# Editing a minibinder against an actinomycete carbohydrate-binding protein

The target, a carbohydrate-binding protein from Actinomycetes: MSQATVATNHTGFTGTGFVDYTNVAGSYVQFSVPVSAAGTYTLKFRYANGSTADRPMAISVNGGTPVTVSFPPTANWDTWATASITVSLTAGTDTVRATATGAAGGPNLDSLDVS

The starting minibinder, 65 residues long: MPKSIRYHLFAYPDSDAGPLVLSEAEADRLFAELASDDHAFMVANFDAKTGTYPVRFFRARIEED

In silico complex, binder last:
Amino acid sequence: MSQATVATNHTGFTGTGFVDYTNVAGSYVQFSVPVSAAGTYTLKFRYANGSTADRPMAISVNGGTPVTVSFPPTANWDTWATASITVSLTAGTDTVRATATGAAGGPNLDSLDVS
Amino acid sequence: MPKSIRYHLFAYPDSDAGPLVLSEAEADRLFAELASDDHAFMVANFDAKTGTYPVRFFRARIEED
Repeated sequence: MSQATVATNHTGFTGTGFVDYTNVAGSYVQFSVPVSAAGTYTLKFRYANGSTADRPMAISVNGGTPVTVSFPPTANWDTWATASITVSLTAGTDTVRATATGAAGGPNLDSLDVS
Repeated sequence: MPKSIRYHLFAYPDSDAGPLVLSEAEADRLFAELASDDHAFMVANFDAKTGTYPVRFFRARIEED
């Protein structure tokens, strides 16, 4: 039961938990995103950043040129906000990667919306 | 036209299964196979001492509008 106790020490997340990156640049989360049509889509990341500094992530699609998105501090690790970016996706399954770029690592991630 | 899709991320995978220690190229290859027909995500934590990625793979829990 030790994992369950540690896993719930912050609140406000949806589902069964949230992603806690290793606090080092280079760690990433990658999604398969099947879409029926090529076009422009909005990616919205639900995150918490209870630190005092931005925790930027580089967002890349299909191994392409990354675009840096800010994940500025939230009031605490129990407060969640949304960071968004628009991207071009192709029809079929696209790969979206969010890579922590700062030395402190990335924010805690709860969910990604694609719309 | 698809509406919105929400991927729910799990901070703590269930069970004692540890991560697979893979290179970036190995992780990409395996992810492509696992995700070919499914909504999926992986979490790759970089280990600077070894230059490798402990990687965990997940099936995404999806909500559609």

The site consisted mostly of target strands. The binder's strand 1 formed backbone hydrogen bonds with target Leu112 and Val114, while its strand 3 paired with target Tyr28, Gln30 and Ser32. Binder Tyr7, Leu9, Phe31 and Phe41 gathered around the target's own Phe31. Salt bridges joined binder Arg6 to target Asp113, and binder Glu24 and Asp28 to target Arg97.

Every structure and outcome here was computed by a predictive model, and none was measured in an experiment. Each design was made from, and compared with, the best one so far, called the reference.

## A44I

A44I was predicted to impair binding. Binder Ala44, in strand 3, had paired its backbone with target Tyr28 and rested against that residue. With isoleucine, the model could not place the binder reliably. Isoleucine generally suits strands, so its bulk seemed the likelier problem.

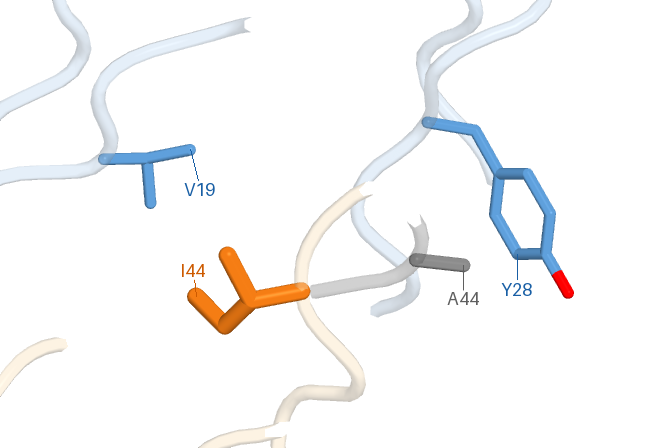
A44I beside target Val19 and Tyr28, with the old side chain in gray, the new one in orange and target residues in blue. These views use one predicted model apiece and draw its polar contacts as dashes; only those that persist from model to model count as bonds in the text.

## A35N

The A35N design was predicted to bind far worse. Binder Ala35, in helix 1, had only grazed target Ser32 and Thr93, yet the variant had no dependable pose. A lightly touching alanine can still occupy a tight space, and this one may have left no room for a larger, polar amide.

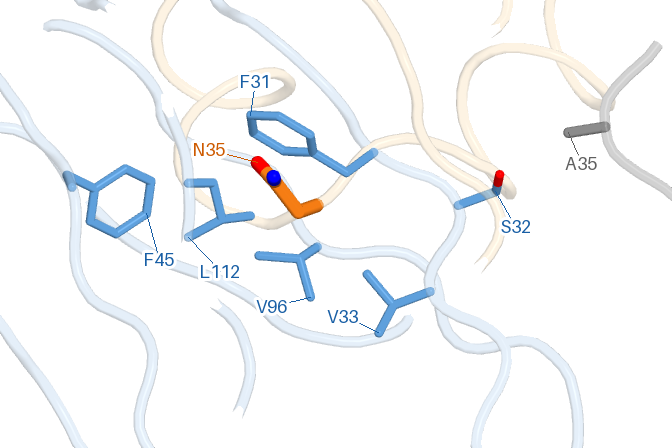
A35N laid onto the earlier design's pose, near target Phe31, Ser32, Val33 and Val96.

## F10T + A11W

F10T + A11W was inferior by the score. In the binder loop after strand 1, Phe10 had brushed target Thr16, Gly17 and Phe18, and Ala11 had leaned on target Phe18. No convincing complex emerged for the variant. Removing one aromatic ring, adding a larger one next door, or both could have unsettled the loop.

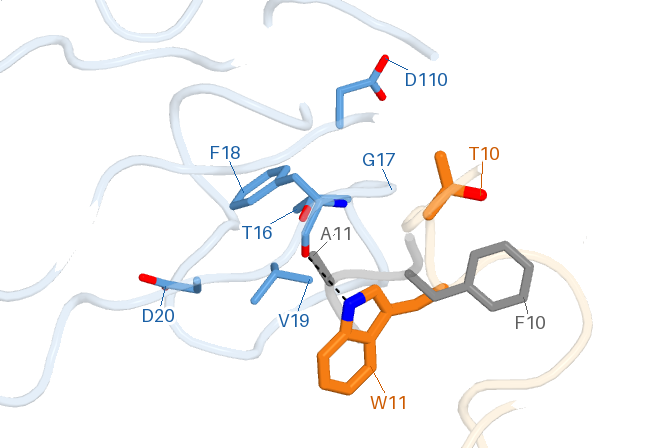
F10T + A11W near target Thr16 through Asp20 and Asp110.

## Y7F + F46Y

Y7F + F46Y left predicted binding about the same and was not kept. Without its hydroxyl, binder residue 7 lost a hydrogen bond to the backbone of target Ser32. It also traded packing on target Val114 for Ser32, while staying against Phe31, Val33 and Leu112. Binder Tyr46 reproduced the old contacts with target Gly26 and Ser27. The rings probably mattered more than the hydroxyls, although opposing effects could have cancelled.

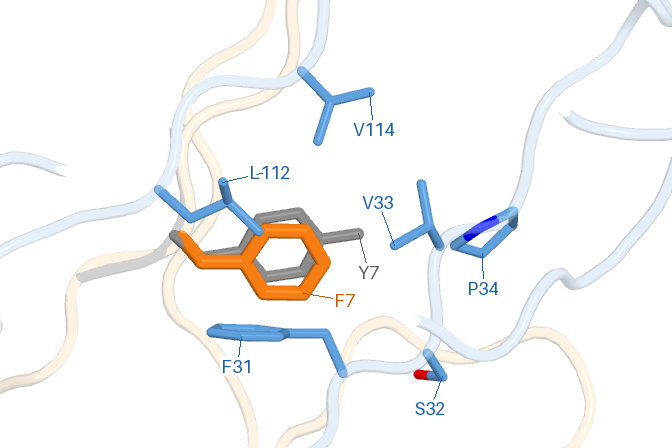
Y7F among target Phe31, Ser32, Val33, Leu112 and Val114.

## R6N + A27V

Together, R6N + A27V were predicted to impair binding severely, and the binder's placement became uncertain. Binder Arg6 had lain against target Ser111 and formed a salt bridge with Asp113, whereas binder Ala27 had scarcely reached target Tyr28. Short, neutral asparagine cannot replace that bridge, which made R6N a plausible cause, but a β-branched valine in helix 1 might also have contributed.

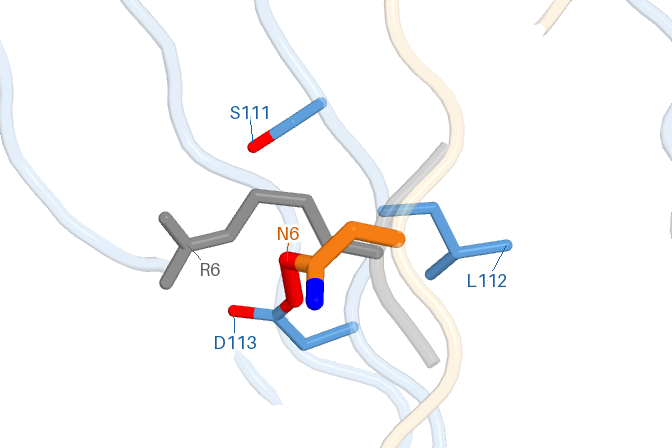
R6N beside target Ser111, Leu112 and Asp113.

## F41L

With F41L, the design was predicted to bind worse. Binder Phe41, in strand 3, had packed against target Val29 and Phe31, and the leucine variant gave no trustworthy pose. Leucine is also hydrophobic, so the result suggested that the ring's size or flat shape mattered here.

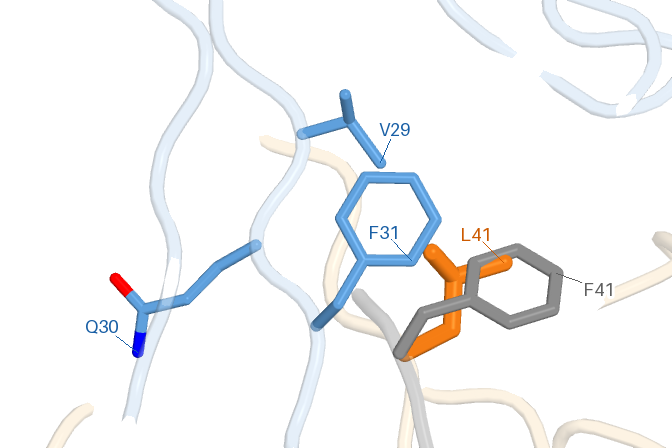
F41L next to target Val29, Gln30 and Phe31.

## A11N + E24D

A11N + E24D was predicted to improve binding and became the reference. Binder residue 11 gave up packing on target Phe18 for a faint touch on Thr16, and the shorter binder Asp24 lost the salt bridge to target Arg97. These local losses did not explain the gain.

Elsewhere, binder Asn45 and Tyr53 gained hydrogen bonds to the backbones of target Ala4 and Ala25, respectively, and Tyr53 shifted its packing from target Tyr28 to Gly26. Binder Asp38 lost its bond to target Ser32, and binder Phe46 came off target Gly26. The interface may have settled differently, but neither edit could be credited alone.

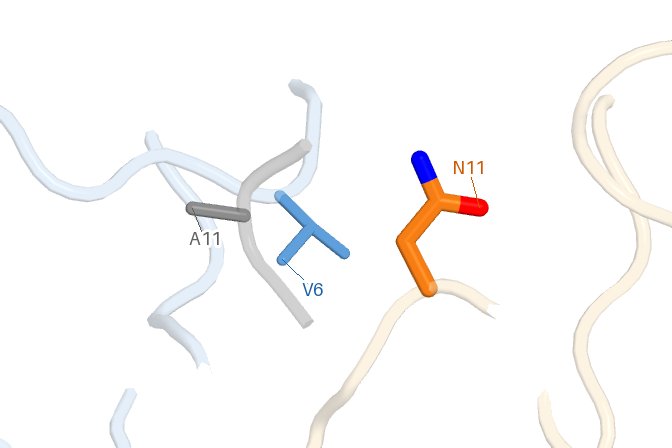
A11N near target Val6, with the old binder laid onto the new pose.

## N45P

N45P was far inferior by the score. Binder Asn45 had contacted target Gln3, Ala4, Thr22 and Ser27, hydrogen-bonding to all but the first. The proline variant could not be positioned with confidence. Proline lacks both the side-chain amide and a backbone NH, and it restricts backbone geometry, so it may have distorted strand 3 as well as removing those bonds.

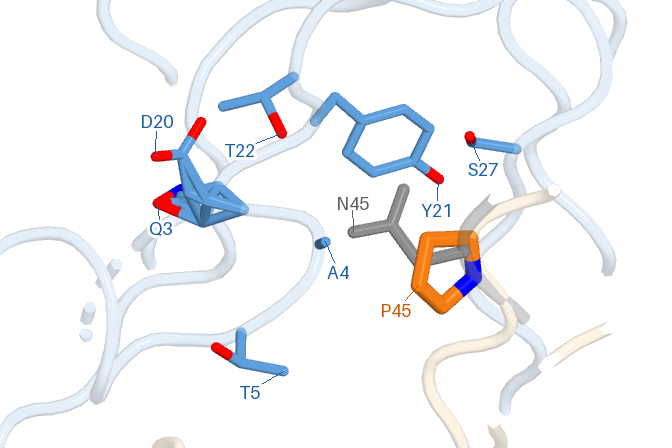
N45P with target Gln3, Ala4, Thr22 and Ser27 nearby.

## F10E + H39D

The F10E + H39D design was predicted to bind worse. Binder Phe10 had rested on target Thr16, and binder His39 on target Pro34. The variant yielded no reliable complex. Both edits exchanged a ring for a carboxylate, which is costly to shield from water, so either could have spoiled a packing contact.

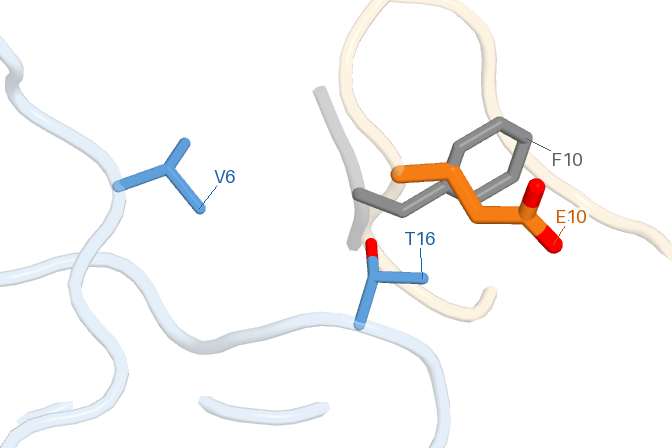
F10E near target Val6 and Thr16.

## F31A + Y53A

F31A + Y53A was predicted to impair binding greatly. The binder's Phe31 had reached from helix 1 onto target Gln30, Phe31 and Ser32. Binder Tyr53, in strand 4, had covered target Gly26 and Ser27 and bonded to the backbone of Ala25. With both cut back to methyl groups, no secure pose remained. Lost aromatic surface was the likely cause, though each edit's share was unknown.

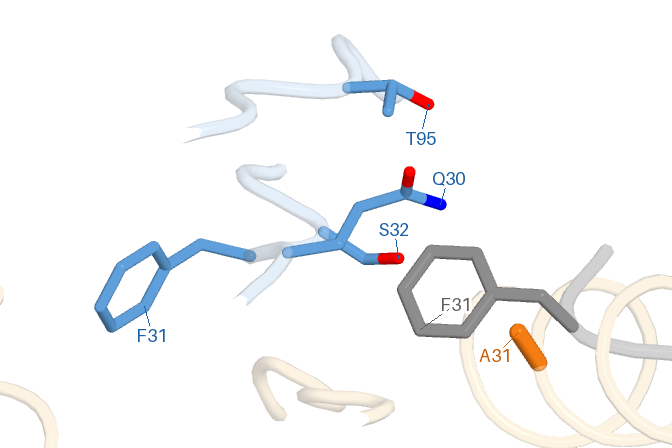
The binder's F31A edit beside target Gln30, Phe31, Ser32 and Thr95.

## P54V

P54V was superior by the score and was carried forward. Neither proline nor valine at this binder position touched the target steadily. Valine favors strands and restores a backbone NH, so it may have helped indirectly by regularizing strand 4.

Farther away, binder Leu9 exchanged packing on target Val19 for packing and a hydrogen bond with Tyr21, and binder Asp24 gained a hydrogen bond to target Tyr28. Binder Tyr7 stopped packing on target Ser32, and binder His8 lost a hydrogen bond to target Thr14.

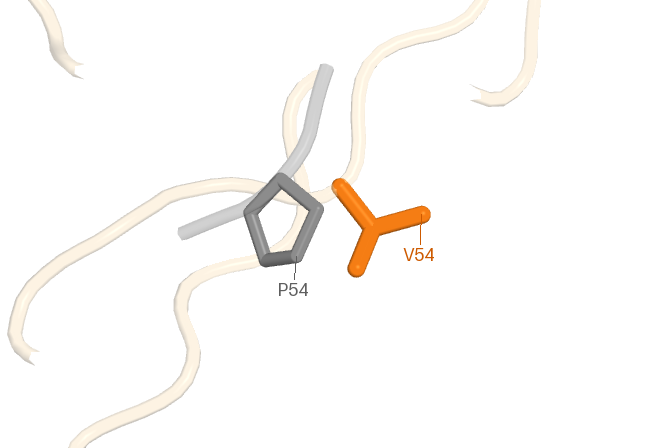
P54V, with no target residue close enough to be drawn.

## F41L on the updated reference

Applied to the new reference, F41L was again predicted to impair binding. This time the contacts could be read: binder Leu41 touched target Phe31, just as phenylalanine had. However, binder Leu9 and Val43 lost their contacts with target Tyr21, while binder Ala40 gained a backbone hydrogen bond to target Ser32. The same outcome in two backgrounds strengthened the inference that the larger ring fitted this patch better.

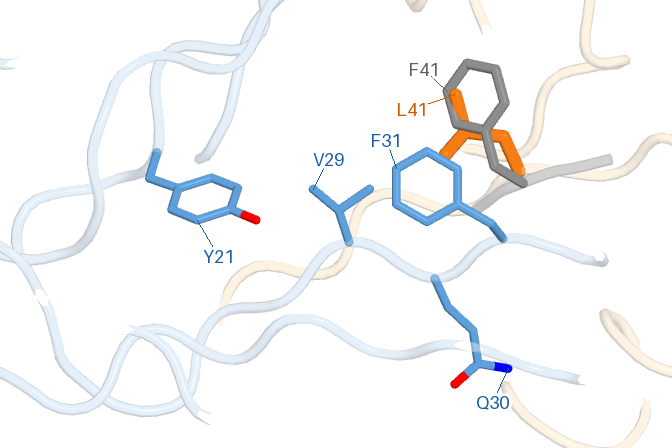
F41L among target Tyr21, Val29, Gln30 and Phe31.

## M42V

The design carrying M42V was predicted to bind much worse. Binder Met42 had stretched across target Tyr28 and Gln30 while pairing its backbone with the latter. Valine left the model without a credible arrangement of the two chains. Its short, branched side chain probably could not cover the surface that flexible methionine had reached.

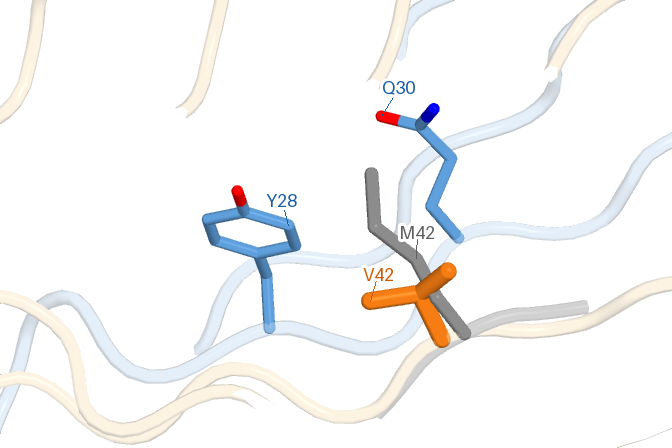
M42V beside target Tyr28 and Gln30.

## S4R + H8F

S4R + H8F was predicted to bind better, and both edits entered the reference. Binder Arg4 kept serine's contact with target Ser115 and added packing and a salt bridge with target Asp113. Binder residue 8 only skimmed target Asp110, whether histidine or phenylalanine. The new charge pair offered the clearest explanation, but S4R was not tested alone.

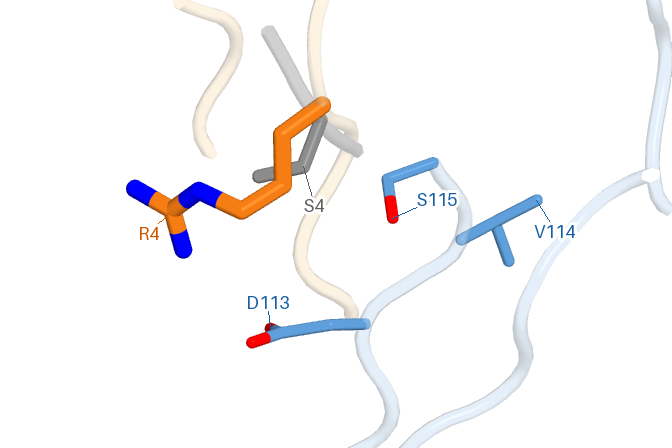
S4R alongside target Asp113, Val114 and Ser115.

## I5R + L9I

By the score, I5R + L9I was far inferior. Binder Arg5 retained the backbone pairing with target Val114, and newly packed on target Pro34 and bonded to its backbone. Binder Ile9 kept leucine's contacts with target Phe31 and Leu109 through Ser111, and added Val19. Elsewhere, binder Tyr7 gained target Val33, but binder Asp37 lost its hydrogen bond to target Thr93, and binder Phe41 left target Val29. These changes did not readily explain so large a drop.

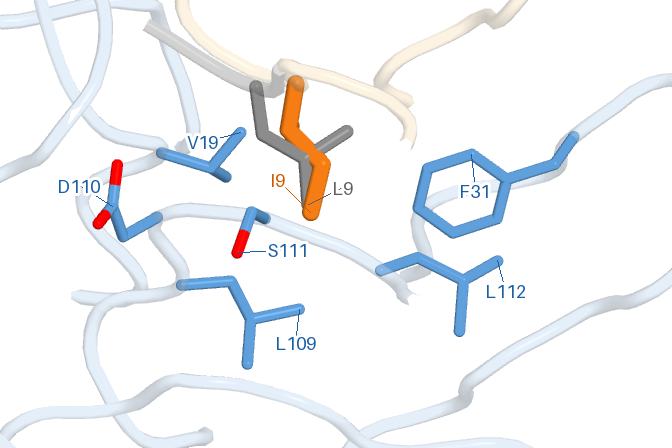
L9I among target Val19, Phe31 and Leu109 through Leu112.

## I5R + F41L

I5R + F41L was predicted to impair binding sharply. Binder Arg5 again bonded to the backbone of target Pro34, while binder Leu41 held target Phe31 but lost Val29. Binder Leu9, Phe10 and Asp28 also lost contacts with target Ser111, Asp110 and Gln30, respectively. F41L alone had been less damaging in earlier references, which cast suspicion on I5R.

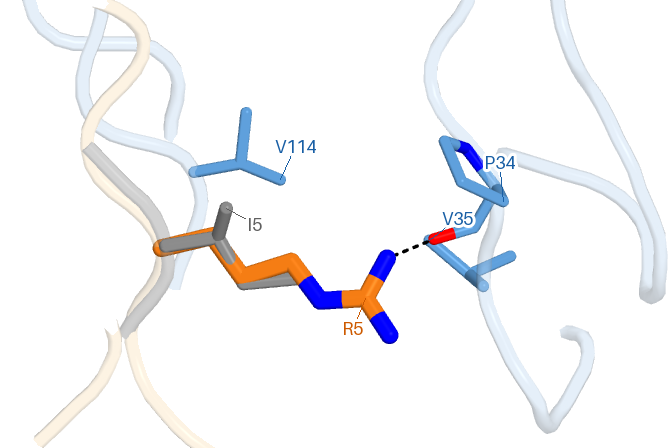
I5R near target Pro34, Val35 and Val114.

## I5R

With I5R alone, the design was predicted to bind far worse, so this edit sufficed for a large loss. Binder Arg5 kept the pairing with target Val114 and added the bond to Pro34, and binder Pro2 and Tyr7 gained packing on target Tyr41 and Val33. Meanwhile, binder Arg6, Asp37 and Phe41 lost contacts with target Ser111, Thr93 and Val29, respectively. Isoleucine may have supported strand 1 in a way that a long, charged residue could not, though the contacts did not establish this.

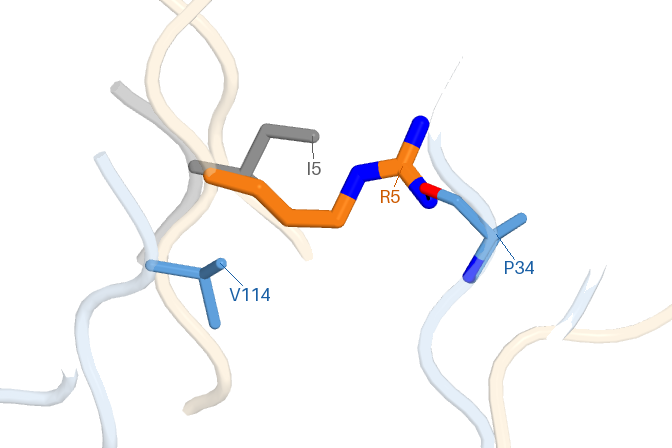
I5R beside target Pro34 and Val114.

## L9I + F10D

L9I + F10D was markedly inferior by the score, another large loss. Binder Ile9 still touched target Leu109 and Asp110, but lost Phe31, Ser111 and the backbone pairing with Asp110. Binder Phe10 had by now nestled against target Phe13, Gly17, Phe18 and Asp110, whereas aspartate made no lasting contact. Binder Asp28 and Asp37 also lost hydrogen bonds to target Gln30 and Thr93. Since Ile9 had kept its contacts in I5R + L9I, removing the ring and placing an acid near target Asp110 may have displaced the loop, but neither edit was isolated.

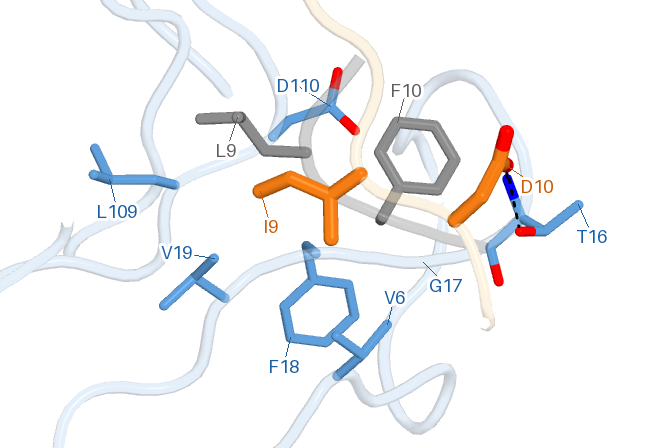
L9I + F10D near target Gly17, Phe18, Val19, Leu109 and Asp110.

## S4R + H8F + A11N + E24D + P54V

The best design overall carried these five edits and was predicted to bind far better than the start, with a confidently modelled interface.

Its sequence: MPKRIRYFLFNYPDSDAGPLVLSDAEADRLFAELASDDHAFMVANFDAKTGTYVVRFFRARIEED

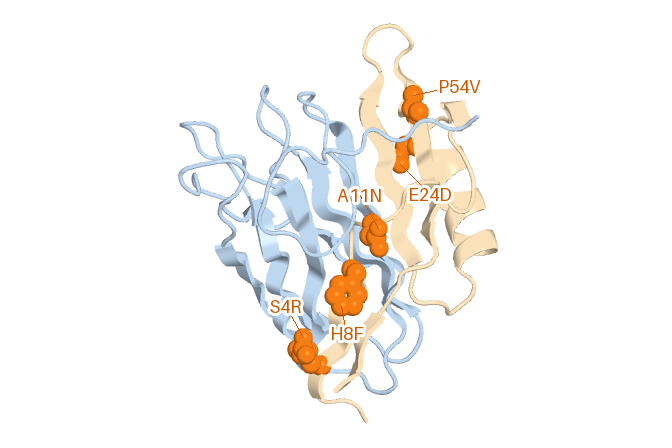
The whole final complex, with the target in pale blue, the binder in pale orange and side chains that differ from the start as orange spheres.

## What this target wanted from a binder

The predictions favored two binder strands paired with the target's backbone, around a hydrophobic cluster on target Phe31. That cluster used aromatic rings at binder positions 7, 31 and 41 and leucine at 9, with binder Phe10 covering the neighboring target loop. Along strand 3, phenylalanine was preferred to leucine at 41, long methionine to valine at 42, and small alanine to isoleucine at 44.

The favored design also matched charges, with binder Arg4 and Arg6 facing target Asp113, and binder Asp24 and Asp28 facing target Arg97, the bridge from position 24 having returned. Away from the contact surface, valine was preferred to proline at binder position 54.

The clearest binder changes to avoid, each predicted to be very damaging alone, were arginine at 5, asparagine at 35, valine at 42 and proline at 45. Removing binder Arg6 or the rings at 10, 31 and 53 was also disfavored, though only tested in paired edits. An added hydrogen bond was no guarantee of better predicted binding: the predictions appeared to favor side chains that preserved the fit of the whole interface.